# Designing a minibinder against a Rhizobium DUF4376 protein

The target is a DUF4376 domain-containing protein from Rhizobium, or possibly one domain of it.

Target sequence: MSFARIINAETRQPALIGMVAEVIEWDPEGRYPPDWIWVECPPDTRQFAEYDGTAFVNPPTPDTPPVIDPSTPFFPTLTRKQLRNGLLSIGVTSADVEAQIGTIADALEREAALIDWQDTQAYQRTNPLVNQIGVAMGLPEEQIDALWMWAAGQS

Starting binder sequence: SAREELTYRVARAANQHLIQYVMRDARAKPGMTVLQILAFLRGAKERILAALRSIAEEHPDASMDELKRRQQERAGEMVLELHADFRVENARHQ

Modelled complex:
């Protein structure tokens, strides 16, 4: 039998309250402080599982190494709002982006970039303007990748 | 070079897995700010890339297929290790 200790108030990280602190394989009765909460749990329950009063949901950490495919990773399409809010979250305004577009020397290229920025409704991660903004803002590719995935989770 | 390009592509693919795990956790249990998450991921990617470069340097005569296999294996292990590190660090900000 497995028992989970539920974090209930004695942590410096109050957002962890209600999560599994540890799992033991013996009956905790009479062995631990009386204000600790123990709940019988499935044997595969892990630290930081969420307990809702009836069920345990393990964190999404995989048990085995993922298979790494060096093909281009999949990135969701962002709406215009998601991209703009993603950039804003790190202090990059739409005006900052348009100022960088304004530094393009060729007038036709500059105008085309501005139209692409202002009028694109669904941005692919591979859109060349995205990489150009990243270079201009000093964001390496992996930082853009991370910001992209963060932005995709926003509304 | 072809070997450097492979090393970069394996590192980026591994980093994508790590980003997915990190963002899933960050949504489920907010703690670190977006800037703090980005800083963690930059450091993590640098460590993955350094480890994969070391594998390439330690096996200069390995075929492209052998180098890929070695780098894929180590990168997968590092994704798990770095994800665990993120969970600890994120919990400290909660």
């Amino acid at each position: 039998m497995s028992f989970a200790r539920i974090i209930n108030a004695e942590t410096r990280q109050p957002a962890l309250i209600g999560m599994v602190a540890e799992v033991i394989e013996w009956d905790p009765e009479g062995r631990y402080p009386p204000d600790w909460i123990w709940v019988e749990c499935p044997p595969d329950t892990r630290q930081f599982a969420e307990y809702d009063g009836t069920a345990f949901v393990n964190p999404p950490t995989p048990d085995t190494p993922p298979v790494i495919d060096p093909s281009t990773p999949f990135f969701p399409t962002l709406t215009r709002k998601q991209l703009r809010n993603g950039l804003l979250s790190i202090g990059v305004t739409s005006a900052d982006v348009e100022a960088q577009i304004g530094t393009i020397a060729d007038a036709l290229e500059r105008e085309a970039a501005l139209i692409d920025w202002q009028d694109t409704q669904a941005y692919q991660r591979t859109n060349p303007l995205v990489n150009q903004i990243g270079v201009a803002m000093g964001l390496p590719e992996e930082q853009i990748d991370a910001l992209w995935m963060w932005a995709a989770g926003q509304s | 070079s072809a070997r450097e390009e492979l090393t970069y592509r394996v590192a980026r693919a591994a980093n994508q897995h790590l980003i997915q795990y990190v963002m899933r956790d960050a949504r489920a249990k907010p703690g670190m700010t977006v800037l703090q998450i980005l800083a963690f991921l930059r450091g993590a990617k640098e460590r993955i890339l350094a480890a994969l470069r070391s594998i390439a340097e330690e096996h200069p005569d390995a075929s492209m297929d052998e180098l890929k296999r070695r780098q894929q294996e180590r990168a997968g292990e590092m994704v798990l290790e770095l994800h665990a590190d993120f969970r600890v660090e994120n919990a400290r900000h909660q």

Every structure and every effect on binding described here comes from computation, not experiment.

## Mutant 1: binder position 8

The edit puts asparagine in place of Tyr8, a residue in the binder's first helix that hydrogen-bonds to the target's Glu141. Predicted affinity is about the same as for the starting design, which is kept. The shorter asparagine makes no lasting contact with the target, so the tyrosine's hydrogen bond appears to contribute little.

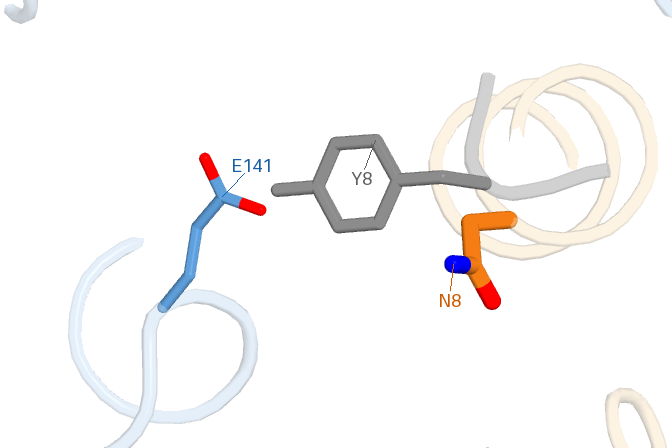
Asparagine in place of the binder's Tyr8 with target Glu141, showing the old side chain in gray, the new one in orange and the target in blue. Here and below, any dashes link polar atoms that lie close in one sampled model; the text counts only contacts that most of the models share.

## Mutant 2: binder position 23

This mutant has valine in place of Met23, which lies against the target's Ala146, Met149 and Trp150 from the first helix. Predicted affinity hardly moves, and methionine stays. Valine keeps Met149 and Trp150 but does not reach Ala146. Elsewhere, the binder's Arg27, Leu38 and Arg42 gain contacts, while its Val34 leaves target Ser89. A smaller nonpolar side chain seems adequate here, perhaps helped by these adjustments.

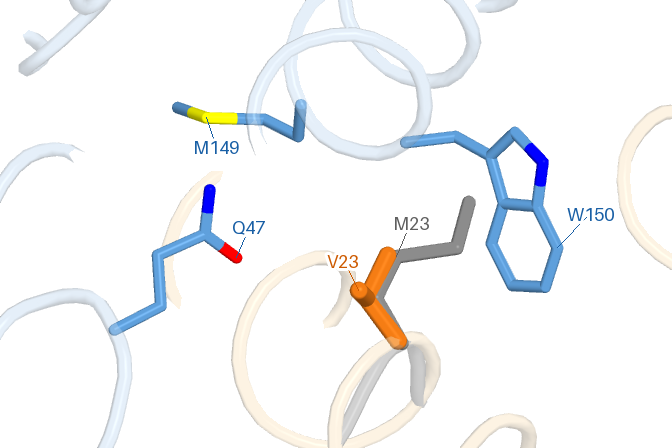
Valine in place of the binder's Met23, with the old binder overlaid on the new pose, and target Gln47, Met149 and Trp150.

## Mutant 3: binder position 75

In the third helix, methionine goes in place of Ala75, which only grazes the target's Ile68. The mutant is predicted to bind about as tightly as the starting design and is set aside. Methionine does settle against Ile68. The binder's Ala14, His17 and Gln72 already contact that residue, which may leave little to gain.

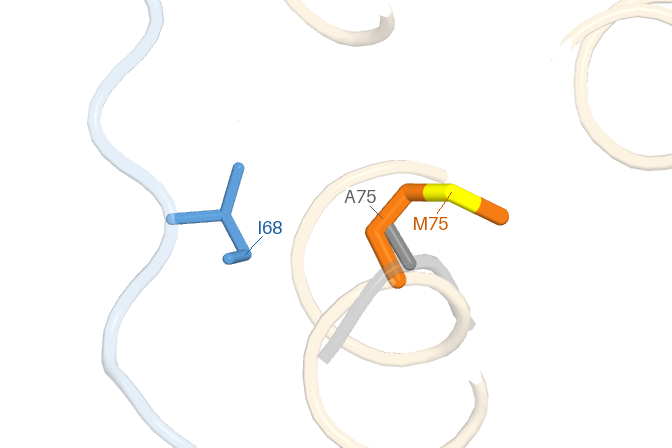
Methionine in place of the binder's Ala75, with the old binder overlaid on the new pose, and target Ile68.

## Mutant 4: binder position 92

The edit is asparagine in place of Arg92, near the end of the third helix, where arginine has no stable contact with the target. Predicted affinity is essentially unchanged, so the edit is dropped. Asn92 forms a backbone hydrogen bond to target Gln13, but a bond so near the chain's end may be too loosely held to matter.

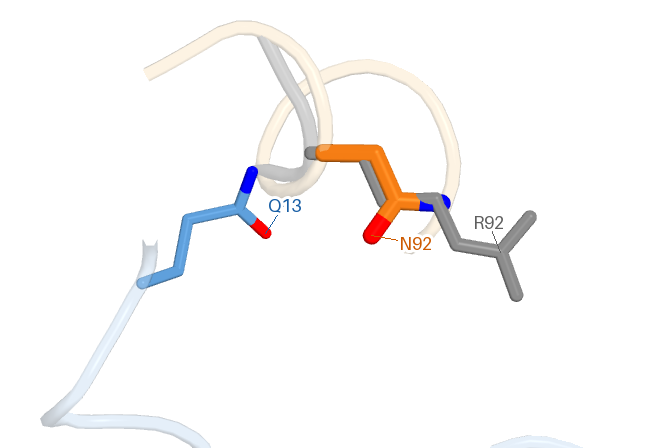
Asparagine in place of the binder's Arg92, with the old binder overlaid on the new pose, and target Gln13.

## Mutant 5: binder position 12

Here the first helix carries leucine in place of Arg12. The arginine rests on the target's Glu141 and forms salt bridges with both Glu141 and Asp145, although it also lies near the positively charged target Arg125.

Predicted affinity falls sharply, and the starting design remains the best design so far. Leucine touches target Pro73 but cannot pair with either acid. Along the same helix, the binder's Gln16, Ile19 and Met23 lose contact with target Phe75, Asp145 and Ala146 respectively, while binder Leu41 picks up Ala146. The salt bridges probably help seat this helix, and seem to outweigh any repulsion from Arg125.

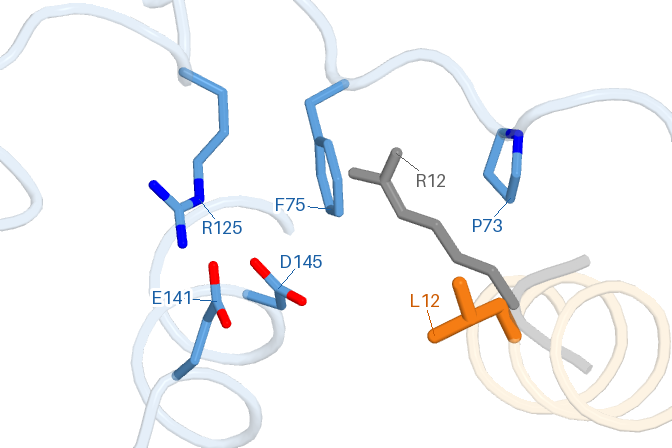
Leucine in place of the binder's Arg12, with target Pro73, Phe75, Arg125, Glu141 and Asp145.

## Mutant 6: binder position 16

One helical turn along, the edit places arginine in place of Gln16. The glutamine lies against the target's Pro73 and Phe75 and hydrogen-bonds to the backbone of Phe74.

Predicted affinity is much higher, and this mutant becomes the best design so far. Arginine keeps all those interactions and also reaches target Met149, while the binder's Arg12 gains contact with Pro73. The likely advantage is length: arginine can span from the target's loop to its helix and still donate the backbone hydrogen bond. It forms no salt bridge in this model.

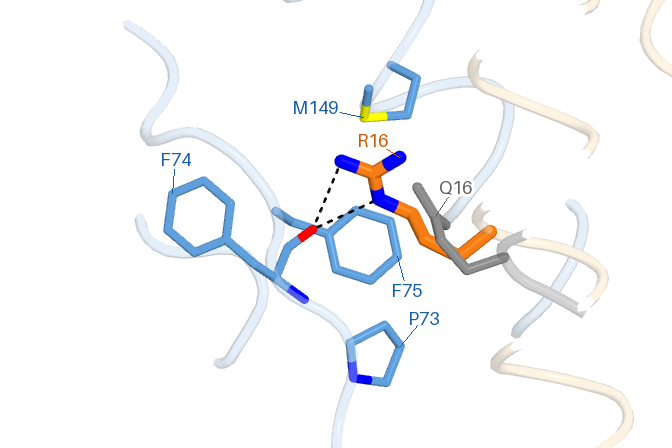
Arginine in place of the binder's Gln16, with target Pro73, Phe74, Phe75 and Met149.

## Mutant 7: binder position 8

Building on the Arg16 design, this mutant has arginine in place of Tyr8, which in this model has no persistent contact with the target. By the model, it is no more or less likely to bind, and tyrosine is retained. Despite the target's nearby acids, arginine finds no steady partner either. Together with the asparagine result, this suggests that the position matters little.

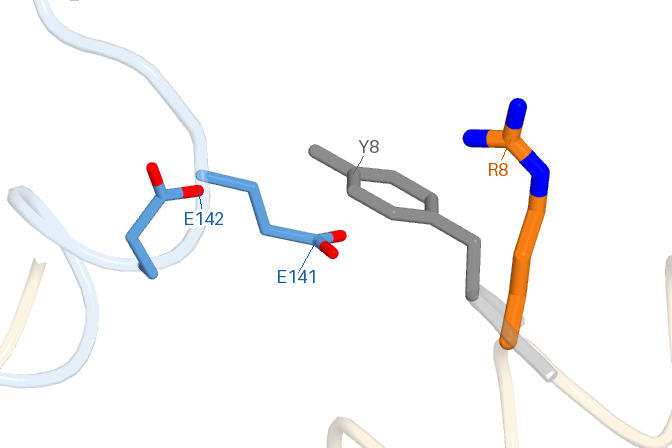
Arginine in place of the binder's Tyr8, with target Glu141 and Glu142.

## Mutant 8: binder position 72

The edit is asparagine in place of Gln72, a third-helix residue that sits against the target's Ile68 and hydrogen-bonds to its backbone.

The mutant is predicted to bind far more weakly than the Arg16 design and is discarded. Asparagine loses the hydrogen bond and only brushes Ile68, and the binder shifts on the target. Binder Arg9 and Val10 come away from target Pro70, and binder Arg12 from Pro73. The binder's Arg16 gains a salt bridge to Glu141 and contact with Asp145, but also approaches the like charge of Arg125. Asparagine offers the same amide on a chain one carbon shorter, so glutamine's reach is probably what holds this loop against the binder.

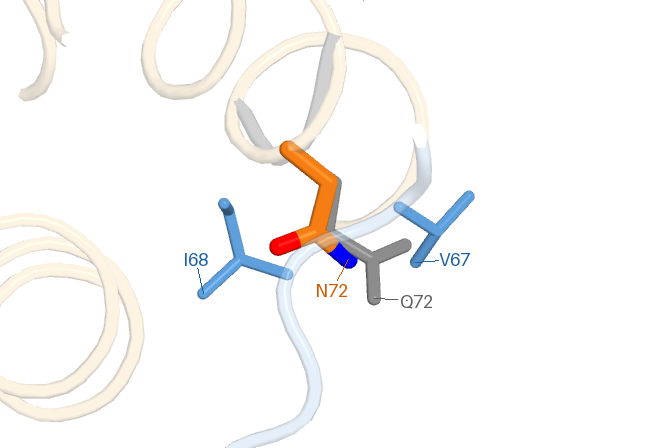
Asparagine in place of the binder's Gln72, with the old binder overlaid on the new pose, and target Val67 and Ile68.

## Mutant 9: binder position 45

In the second helix, phenylalanine goes in place of Lys45, which lies along the target's Glu142 and forms a salt bridge with it.

Predicted affinity rises, and this mutant, carrying both Arg16 and Phe45, is now the best design so far. Phenylalanine still rests on Glu142, without the salt bridge and without any new partner, so the contacts alone do not explain the gain. Possibly the ring covers the glutamate's nonpolar stem well, while the ion pair was worth little in competition with water.

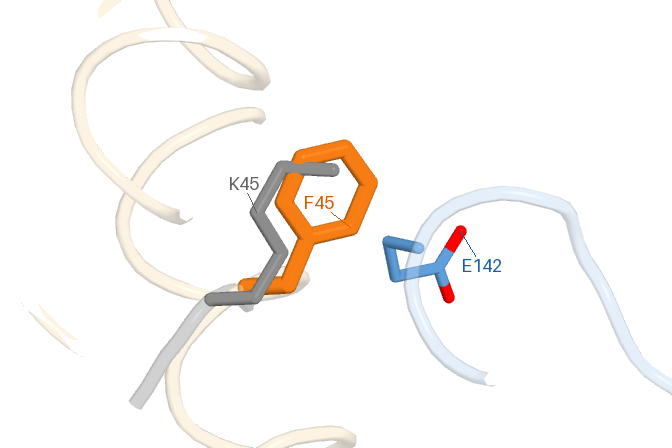
Phenylalanine in place of the binder's Lys45, with target Glu142.

## Mutant 10: binder position 10

This mutant has methionine in place of Val10, a first-helix residue touching the target's Pro70. Predicted affinity stays level with the Arg16 and Phe45 design, so valine is kept. Methionine reaches target Ile68 as well as Pro70, and the binder's Leu80 gains contact with Pro66. As at position 75, extra nonpolar contact with Ile68 appears to add little.

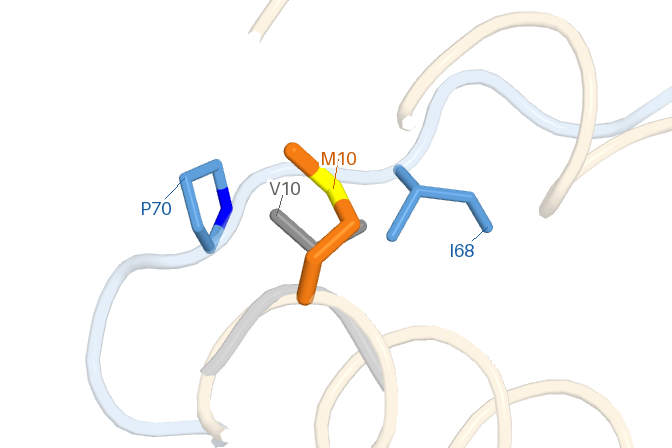
Methionine in place of the binder's Val10, with the old binder overlaid on the new pose, and target Ile68 and Pro70.

## Mutant 11: binder position 23

The edit puts glutamine in place of Met23, which in the best design so far contacts the target's Met149 and Trp150. Predicted affinity is lower, and the edit is not kept.

Glutamine stays against Met149 and hydrogen-bonds to its backbone, and the binder's Arg27 bonds to the backbone of target Gly153. Contact with Trp150, however, is lost. Valine preserved that contact and was tolerated, so nonpolar packing against the tryptophan seems more valuable than the added hydrogen bonds.

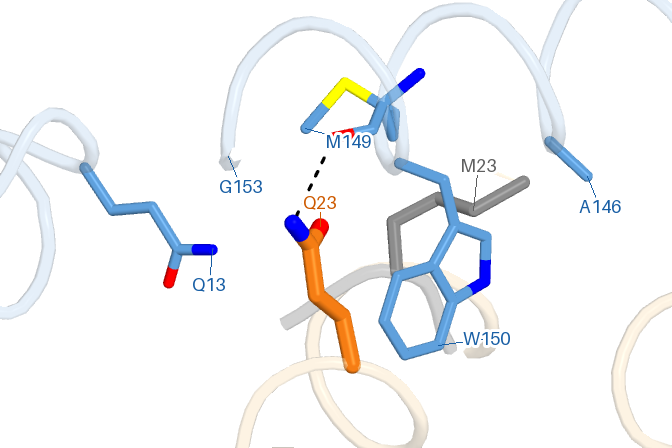
Glutamine in place of the binder's Met23, with target Gln13, Ala146, Met149, Trp150 and Gly153.

## Mutant 12: binder position 38

Here the second helix has arginine in place of Leu38. The leucine nestles against the target's Ala146 and Leu147, and its backbone hydrogen-bonds to Gln143.

The mutant is less likely to bind, by the model, so leucine stays. Arginine gives up those interactions and lies against target Ile90 instead. The binder's Val34 and Leu35 lose their contacts with Ser89 and Ile90 respectively, and its Arg12 leaves Pro73. A long, charged side chain probably fits this nonpolar patch poorly and disturbs its neighbors.

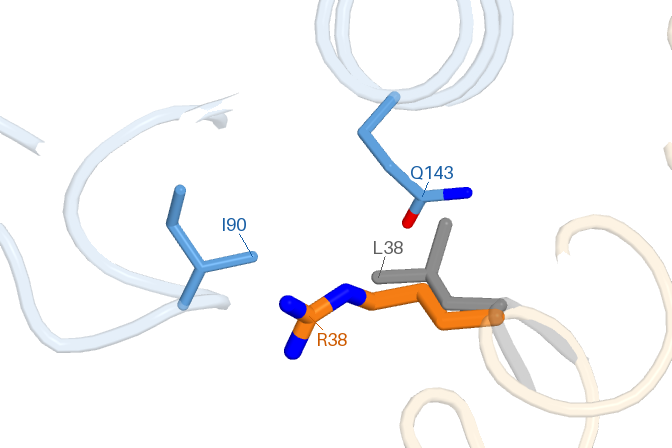
Arginine in place of the binder's Leu38, with the old binder overlaid on the new pose, and target Ile90 and Gln143.

## Mutant 13: binder position 27

The edit is glutamine in place of Arg27, a first-helix residue in only glancing contact with the target's Gly153. Predicted affinity shows no real change, and the best design so far stands. Glutamine's contact with Gly153 is just as faint, while binder Leu80 gains target Pro66. The charge at this edge of the interface seems dispensable.

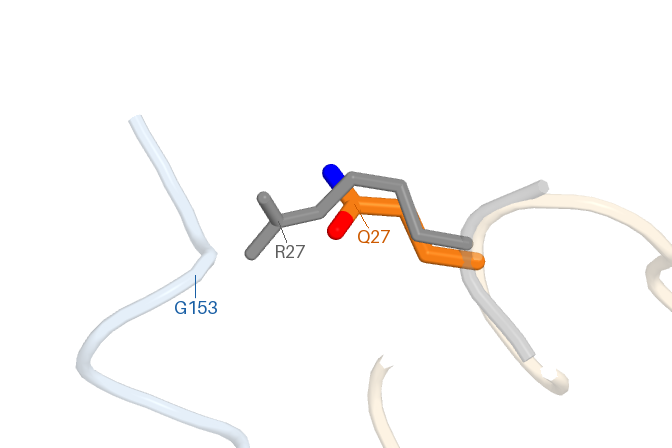
Glutamine in place of the binder's Arg27, with target Gly153.

## Mutant 14: binder position 29

This mutant carries arginine in place of Lys29, in the loop after the first helix, where lysine has no regular contact with the target. Predicted affinity is about equal, and lysine remains. Arginine does not engage the target either, though binder Leu80 again touches target Pro66. Exchanging one positive side chain for another away from the interface would be expected to do little.

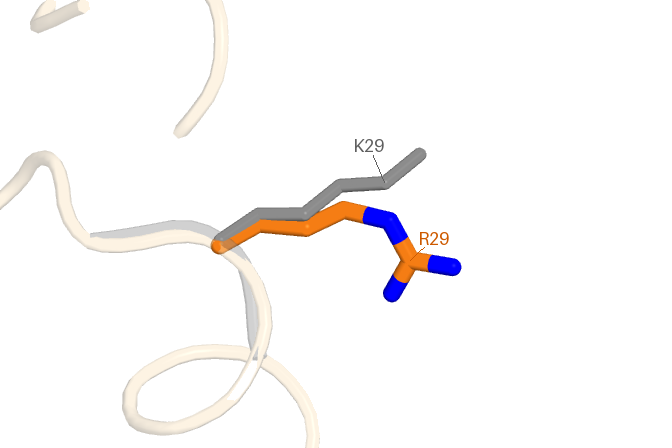
Arginine in place of the binder's Lys29, with the old binder overlaid on the new pose and no target residue near enough to draw.

## Mutant 15: binder position 15

In the first helix, histidine goes in place of Asn15, which just skims the target's Glu142. The mutant is predicted to bind about as well as the best design so far and is not carried forward. Histidine lies more fully against Glu142 but forms no hydrogen bond or salt bridge with it, and the added contact alone seems to count for little.

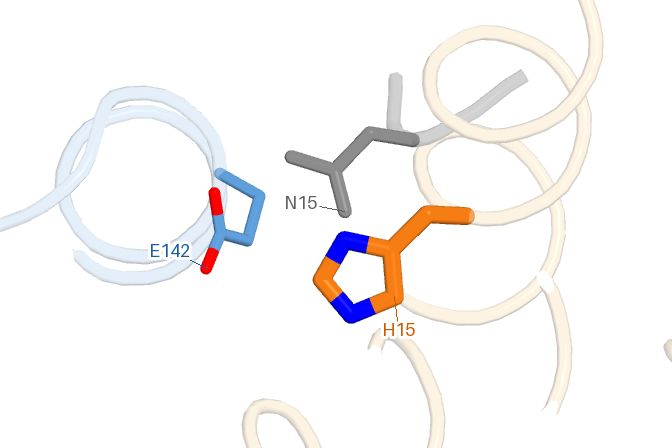
Histidine in place of the binder's Asn15, with target Glu142.

## The resulting design

The best design overall is mutant 9, with arginine in place of Gln16 and phenylalanine in place of Lys45. Its predicted affinity is far higher than that of the starting design, and its interface is modelled with confidence.

Final binder sequence: SAREELTYRVARAANRHLIQYVMRDARAKPGMTVLQILAFLRGAFERILAALRSIAEEHPDASMDELKRRQQERAGEMVLELHADFRVENARHQ

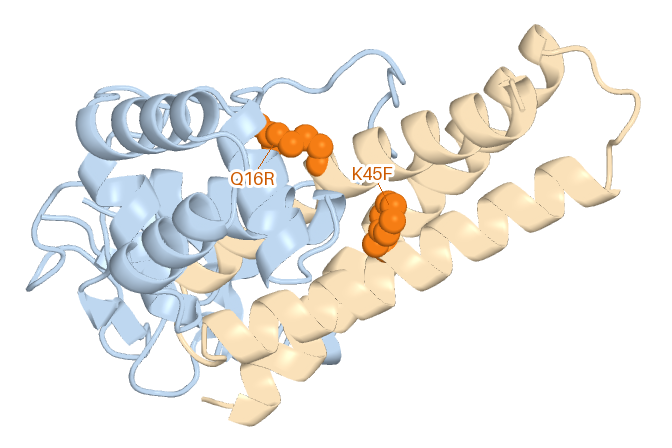
The whole final complex, with the target in pale blue, the binder in pale orange and the side chains that differ from the start as orange spheres.

## What this target wants from a binder

The predictions favor a binder that holds both the target's proline-rich loop, from Asp63 to Phe75, and its helix from Glu141 to Gly153. Three long polar side chains on the binder matter most. Arg12 pairs with target Glu141 and Asp145. Arg16 bonds to the backbone of Phe74 while spanning Pro73, Phe75 and Met149. Gln72 reaches the backbone of Ile68.

Along the target helix, the predictions also favor nonpolar packing: binder methionine or valine at 23 against Met149 and Trp150, leucine at 38 against Ala146 and Leu147, and phenylalanine over lysine at 45 against Glu142. The binder's Ala14, His17, Ile19, Val34, Leu35, Val79 and Leu80 add further packing across the interface, but were not varied.

The changes to avoid, by the model, are removing the charge at binder position 12, shortening the side chain at 72, and placing a polar or charged group like those tried at 23 and 38. The edits at binder positions 8, 10, 15, 27, 29, 75 and 92 make little predicted difference, even when they add a contact.